Recognition of NinB by a nanobody

The target, the NinB protein from Pseudomonadota, offers a chemically mixed site. Aromatic and aliphatic side chains lie along a helix and its neighbouring loop, close to carboxylates and arginines. A binder must cover the nonpolar surface while making up for the water it strips from the charged groups. All structures and binding outcomes described here come from computational prediction rather than experiment.

Target sequence: MRQRMLNPKSFLLIGASQQAAAQAFLANLPLDADEPLEVVVRERQKPRRMSQNALMWAGPLRDISEQAWVQGQRFAAEVWHEQFKRDYLPEEFDPELCLEGYRKWDFTPRGDRVLVGSTTMLTRRGMTQYLQMVEAAGAALGVQFGAREGQ

Starting nanobody: QVQLQESGGGLVQAGGSLRLSCAVSGSVYIILETDWYRQAPGKQRELVASLLLLGKTDYADSVKGRFTITRDNAKNTVYLQMNSLKPEDTAVYYCHAAAYGSGNKKDVYDYWGQGTQVTVSS

The two are predicted to dock like this:
């Protein structure tokens, strides 16, 4: 009789008691050589409390869109987002900055370069670094960040 | 609509120089990127140089130190200064822009010039 697949289970190995709980769980798993279980151990990727993309739109991109003047005009936050992706997204895959599958550029069959990179494919560290560059660019244009002190 | 007009191509001896121009006309909201590509017969197009809205430039390795992309905002024109030309630089050179069009501020469009021939004789 074949065993059924188990639901996925995760343990945070913060200390000895959590390690002991994980050991006890493994010790009691049903085993079937025809349908083996897989154990994966990896560093935790922390869930973001609030999307870093949402914070970017509500903060830095909004502040830049309202305050920065270039050649006598201001631009919508969407325009700045497209420009900053071109400027500041990682050019090549870096596992500390990028999630698996990340690419900045793709090419048409004719050889034309197309931006396919997305801030949603950055790690927490990658997004933090990206936003630091966005804020530095805004500061160079005279933008004051975090000006929403009197809601 | 947006039009790109290249000029400045021609025949030049190896070691010589040319300056290509790309005049941008028509209704455009924002130009995010202006580029030069080249295409030799039987080959794919190759990105040669890029100029972004805030002035960042990038170059193909084969032309670094020899080619310079610049912009004159008063003339709405982008230039490619090509020095120390080699026979391998022989190609049709295309101006390209990635921009928001004036009638649709949600989408980025690609605009291309007609191309200008550069021929470098040995």

Residues are numbered sequentially along each chain, not by an antibody scheme. At the start, the binder's CDR loops face the target helix, while its framework meets the target stretch from Pro109 to Arg113. Each round edits the parent, the best design so far.

Round 1. G101S, in CDR3, ranks better and is carried forward. Neither glycine nor serine keeps a steady contact with the target, so the contacts do not explain the gain. Serine may restrain the loop's flexibility.

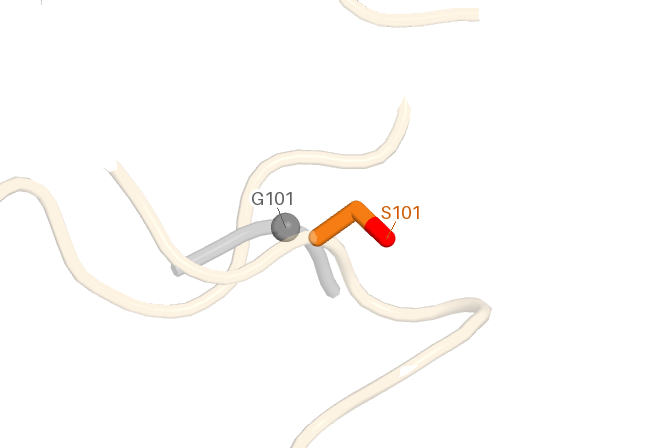
G101S, with no target residue near enough to draw; close-ups show the old side chain in gray, the new one in orange and target residues in blue. In every panel, a dashed line is a polar contact in that particular model; the discussion ignores those that don't recur across predictions.

Round 2. With L53S+L54K+Y100H, predicted affinity is far lower, and the parent stands. In its CDR2, Leu53 touches target Phe75 and hydrogen-bonds through its backbone to Gln83, while Leu54 lies against target Val70 and Trp80. Tyr100 of CDR3 covers target Val79. The variant cannot be placed reliably. Polar replacements probably suit this greasy surface poorly, though no single edit can be blamed.

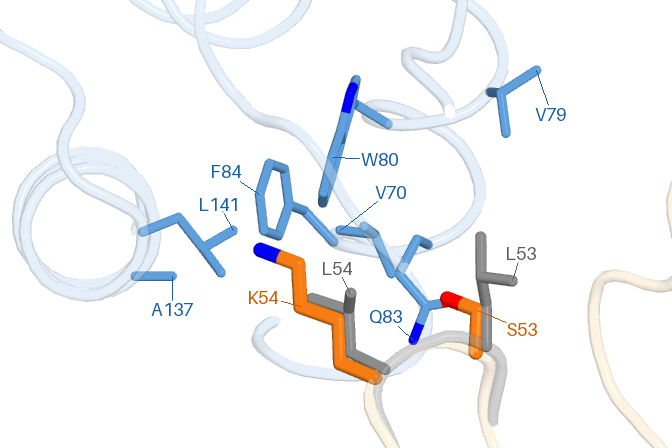
L54K and L53S laid onto the parent's pose, near target Val70, Trp80, Gln83 and Phe84.

Round 3. Y100V is a far better predicted binder and becomes the parent. Tyrosine touches target Val79, whereas the smaller valine meets the nonpolar side chain of target Met50. Binder Tyr29 gains target Phe75, and binder Lys56 forms a salt bridge with target Glu91, although it also nears the like-charged Lys104. Binder Ile30, Leu32 and Leu53 each give up some contact. The benefit may come from this wider resettling as much as from valine itself.

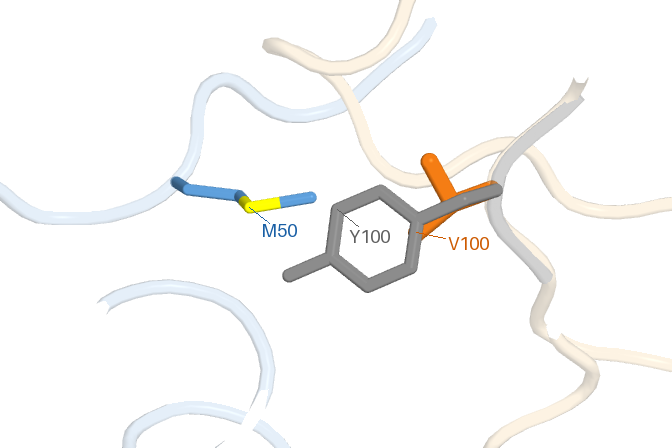
Y100V beside target Met50, with the old binder laid onto the new pose.

Round 4. I30T+L53N+K56H ranks far worse and is discarded. In the parent, Ile30 of CDR1 rests on target Phe75, Leu53 meets target Gln83, and Lys56 engages target Glu91 and the Asp87 backbone. No dependable binding mode emerges for the variant, plausibly because it sacrifices both nonpolar surface and a long, charged side chain.

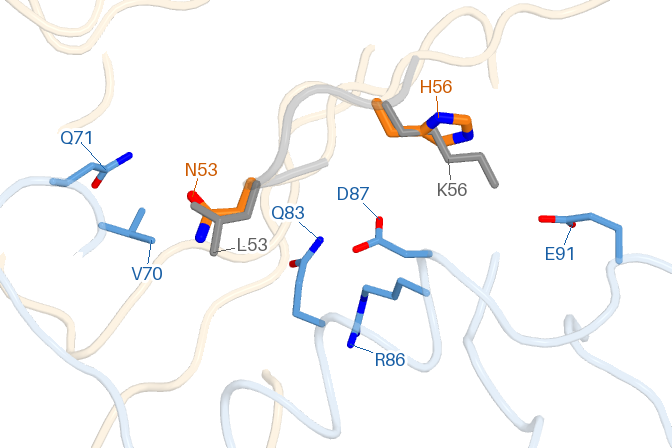
K56H and L53N laid onto the parent's pose, near target Val70, Gln83, Asp87 and Glu91.

Round 5. D107L leaves predicted affinity about the same and is not kept. Asp107 of CDR3 touches target Pro47 and forms a salt bridge with target Arg49. Leucine finds no lasting partner, and the loop's contacts with target Met50 also lapse, while binder Leu53 gains target Val70. The salt bridge appears dispensable, as ion pairs often are when water competes for them.

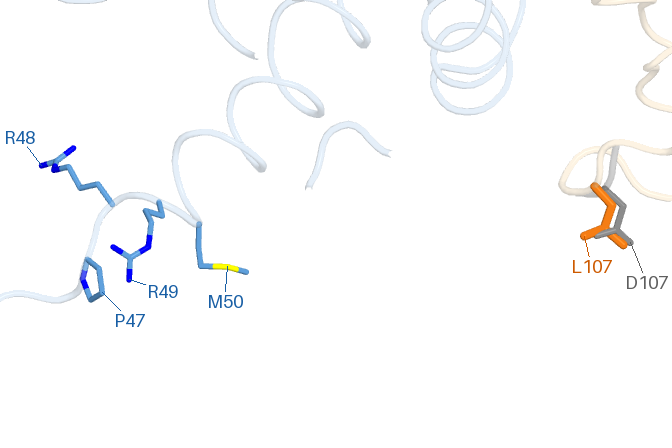
D107L with target Pro47, Arg48, Arg49 and Met50.

Round 6. L32V+L52F is expected to be a far weaker binder, so the parent remains. Leu32 of CDR1 and Leu52 of CDR2 both lean on target Arg86, and Leu52 also meets target Asp87. The variant's placement is uncertain. Shortening one side chain while enlarging the other may spoil the fit around the arginine.

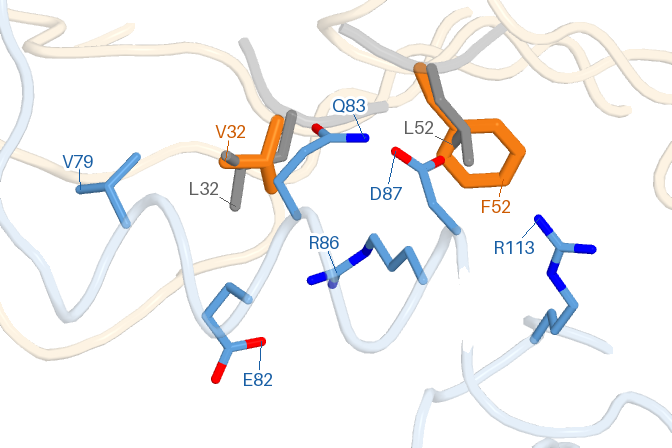
L52F and L32V near target Glu82, Gln83, Arg86 and Asp87.

Round 7. Under L32W+V108R the modelled interaction gets weaker, and neither edit is kept. Binder position 32 leaves target Arg86 for Phe75, Val79, Trp80 and Gln83, and the pose shifts. Val108 of CDR3 pairs its backbone with target Arg48 and touches Met50 and Glu82, whereas the new arginine sits against target Arg86. Charge repulsion, or the contacts lost by binder Tyr29, Leu53 and Val100, may outweigh the tryptophan's broader packing.

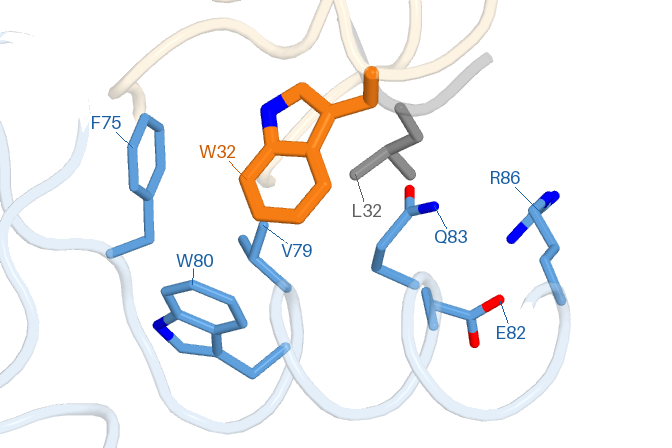
L32W among target Phe75, Val79, Trp80, Gln83 and Arg86.

Round 8. Predicted affinity is higher with I30V, which joins the parent. Valine keeps isoleucine's contact with target Phe75 and adds Val79. Binder Tyr29 gains a hydrogen bond to the target Ala76 backbone, and binder Leu53 reaches target Val70. A smaller but still nonpolar side chain may let CDR1 settle closer.

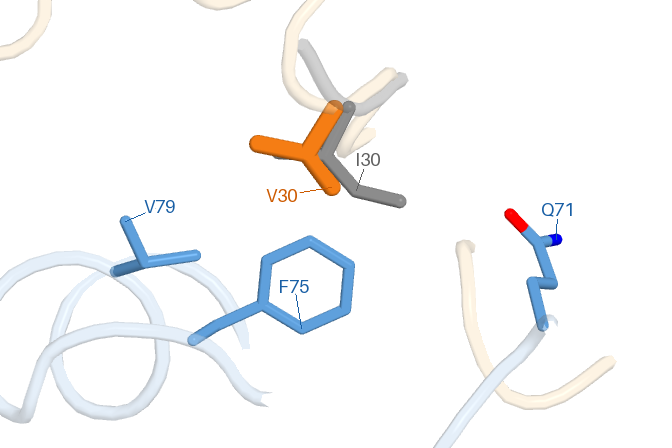
I30V with target Gln71, Phe75 and Val79.

Round 9. E33D+S50P+K56R is a far poorer predicted binder and is dropped. Glu33 of CDR1 bridges target Arg86 and Arg113, but the shorter aspartate reaches only Arg86. Ser50 of CDR2 hydrogen-bonds to target Arg113, which proline, lacking a hydroxyl, merely grazes. Arginine at binder position 56 preserves the bond to the target Asp87 backbone. Leaving Arg113 short of polar partners is a likely cause, though the edits are not separated.

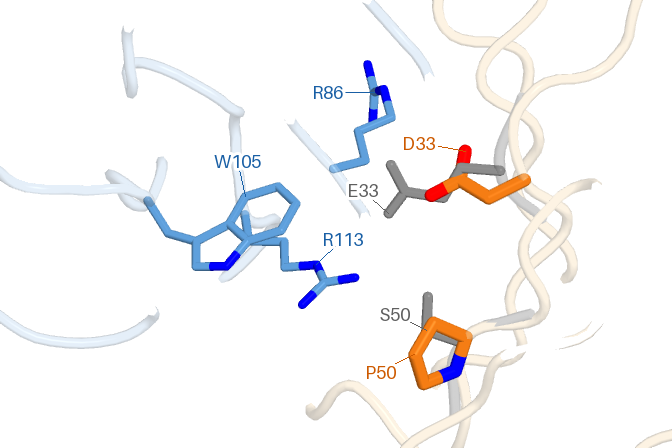
E33D and S50P with target Arg86, Trp105 and Arg113.

Round 10. L53I ranks far worse, and leucine stays. Both isomers touch target Gln83, but isoleucine trades target Val70 for Phe75. Since size and polarity hardly change, shape seems responsible: branching next to the backbone may fit this spot badly.

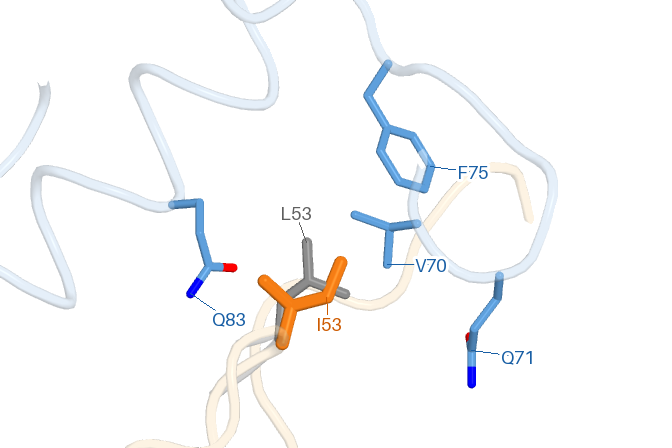
L53I with target Val70, Gln71, Phe75 and Gln83.

Round 11. L54H makes the modelled interaction far weaker and is rejected. Leucine nestles against target Val70 and Trp80, while the histidine variant yields no trustworthy complex. This lone edit suggests that a polar ring is a poor substitute for an aliphatic group on this patch.

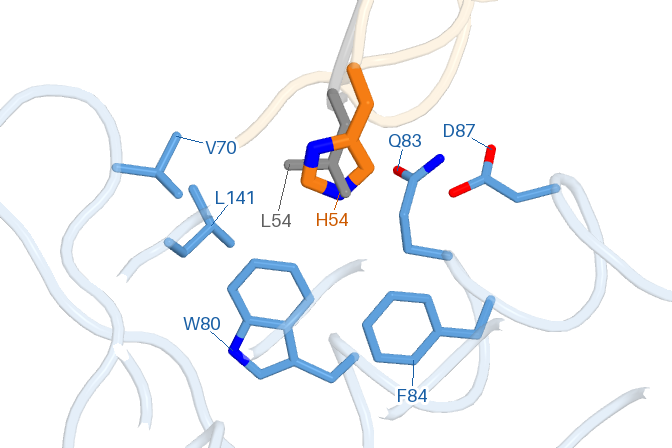
L54H near target Val70, Trp80, Phe84 and Leu141.

Round 12. Y109W ranks about level with the parent, which is retained. Tyr109 of CDR3 touches target Pro47, whereas tryptophan has no regular partner. Contacts elsewhere, mainly in CDR1, reshuffle without net benefit. The proline contact seems to contribute little.

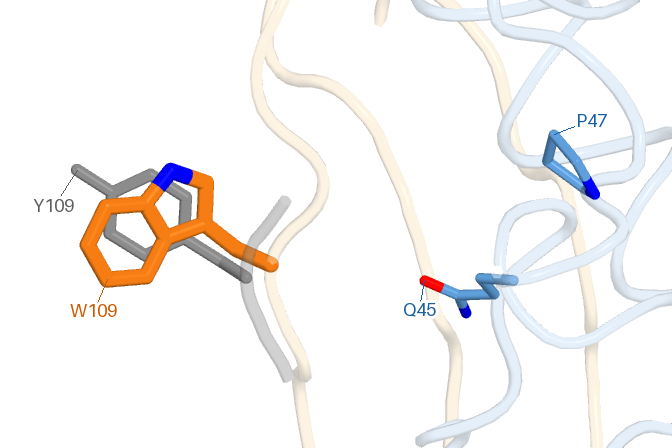
Y109W beside target Gln45 and Pro47.

Round 13. D58S+Y109Q is expected to be a stronger binder, and both edits are adopted. Position 58 in CDR2 has no steady target contact before or after, and binder Gln109 gives up tyrosine's contact with target Pro47. Links to target Ala76 and Met50 also disappear. The contacts leave this gain unexplained, and neither edit can be credited alone.

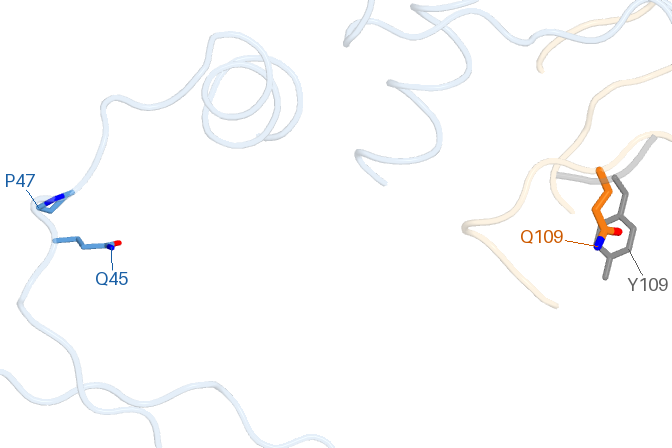
Y109Q beside target Gln45 and Pro47.

Round 14. With A98D+D110N, both in CDR3, predicted affinity is essentially unchanged, so the parent holds. Binder Ala98 only brushes target Arg86, whereas aspartate forms a salt bridge with it. Binder position 110 stays out of steady contact. The new ion pair may only repay the cost of dehydrating it, especially as binder Glu33 already serves this arginine.

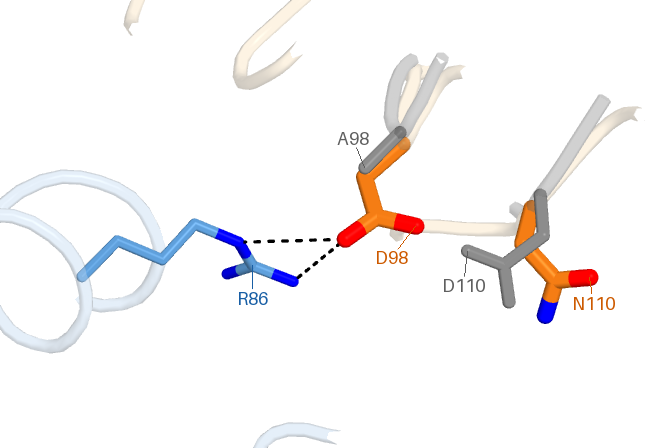
A98D and D110N with target Arg86.

Round 15. L52S+T57I+V100Y ranks better and becomes the parent. Binder Ser52 replaces leucine's packing on target Arg86 and Asp87 with a hydrogen bond to Asp87, a sensible match for a charged surface. Position 57 of CDR2 has no steady contact in either form. Binder Tyr100 again covers target Val79, which valine by now scarcely reaches. Binder Leu54 gains target Gln83 and Phe84, and the binder's Leu32 backbone bonds to Gln83. Credit cannot be divided, but valine has already lost its contact with target Met50, so its earlier advantage may depend on context.

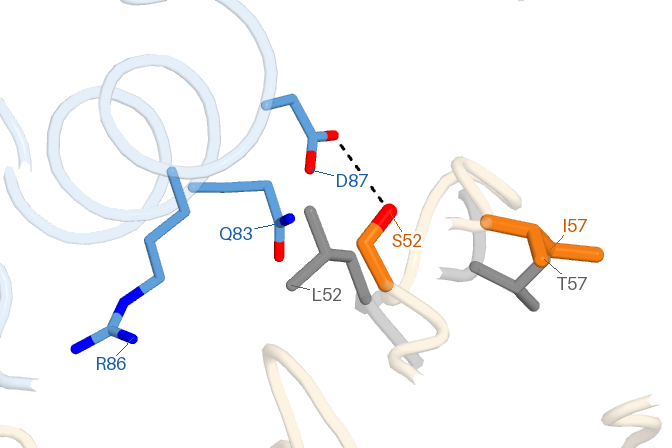
L52S and T57I with target Gln83, Arg86 and Asp87.

Round 16. Y29L+L53Y+K56A has far lower predicted affinity and is set aside. In the parent, Tyr29 of CDR1 lies on target Gln73 and Phe75, Leu53 on target Val70 and Gln83, and Lys56 engages target Asp87 and Glu91. The variant finds no convincing orientation. A lost ring at 29, added bulk at 53 and a missing charge at 56 could each contribute.

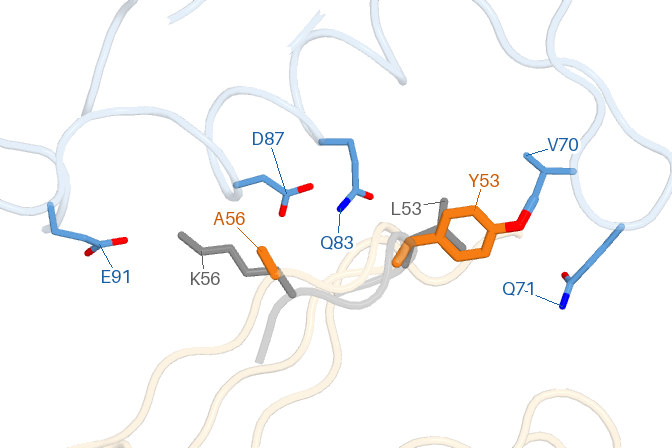
L53Y and K56A laid onto the parent's pose, near target Val70, Gln83, Asp87 and Glu91.

The best design is that of round 15, a far better predicted binder than the start, with a confidently modelled interface. It carries I30V+L52S+T57I+D58S+G101S+Y109Q, with position 100 back at tyrosine.

Final nanobody: QVQLQESGGGLVQAGGSLRLSCAVSGSVYVILETDWYRQAPGKQRELVASLSLLGKISYADSVKGRFTITRDNAKNTVYLQMNSLKPEDTAVYYCHAAAYSSGNKKDVQDYWGQGTQVTVSS

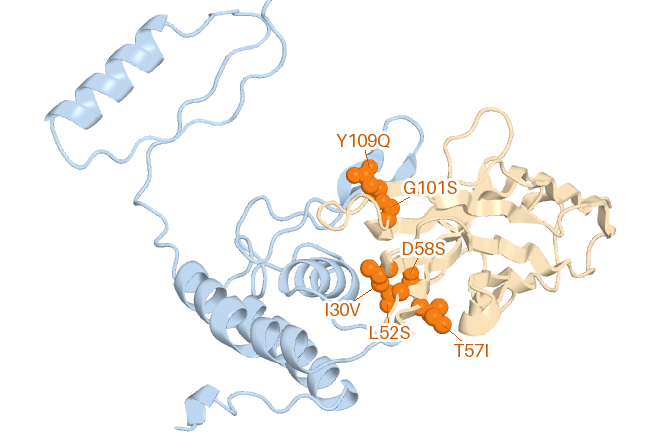
The final complex, with the target in pale blue, the binder in pale orange and side chains that differ from the start as orange spheres.

On the target's nonpolar patch, formed by Val70, Phe75, Val79, Trp80 and Phe84, the predictions favor closely fitted hydrophobic groups. Single edits give the clearest support for leucine at binder positions 53 and 54 and valine at 30. Binder Tyr29 adds cover, and position 100 takes valine or tyrosine according to context.

On the charged side, the favored design sets binder Glu33 against target Arg86 and Arg113, with binder Leu32 packed alongside. Binder Ser50 and Ser52 offer hydroxyls to target Arg113 and Asp87 respectively, and binder Lys56 reaches target Asp87 and Glu91. These preferences rest on combined edits, and the framework contacts remain untested.

The predictions disfavor polar or reshaped side chains at binder positions 53 and 54, and combinations that strip target Arg113 of partners or put a positive charge beside target Arg86. Binder positions 107 and 109 tolerate change, and an extra salt bridge need not raise predicted affinity.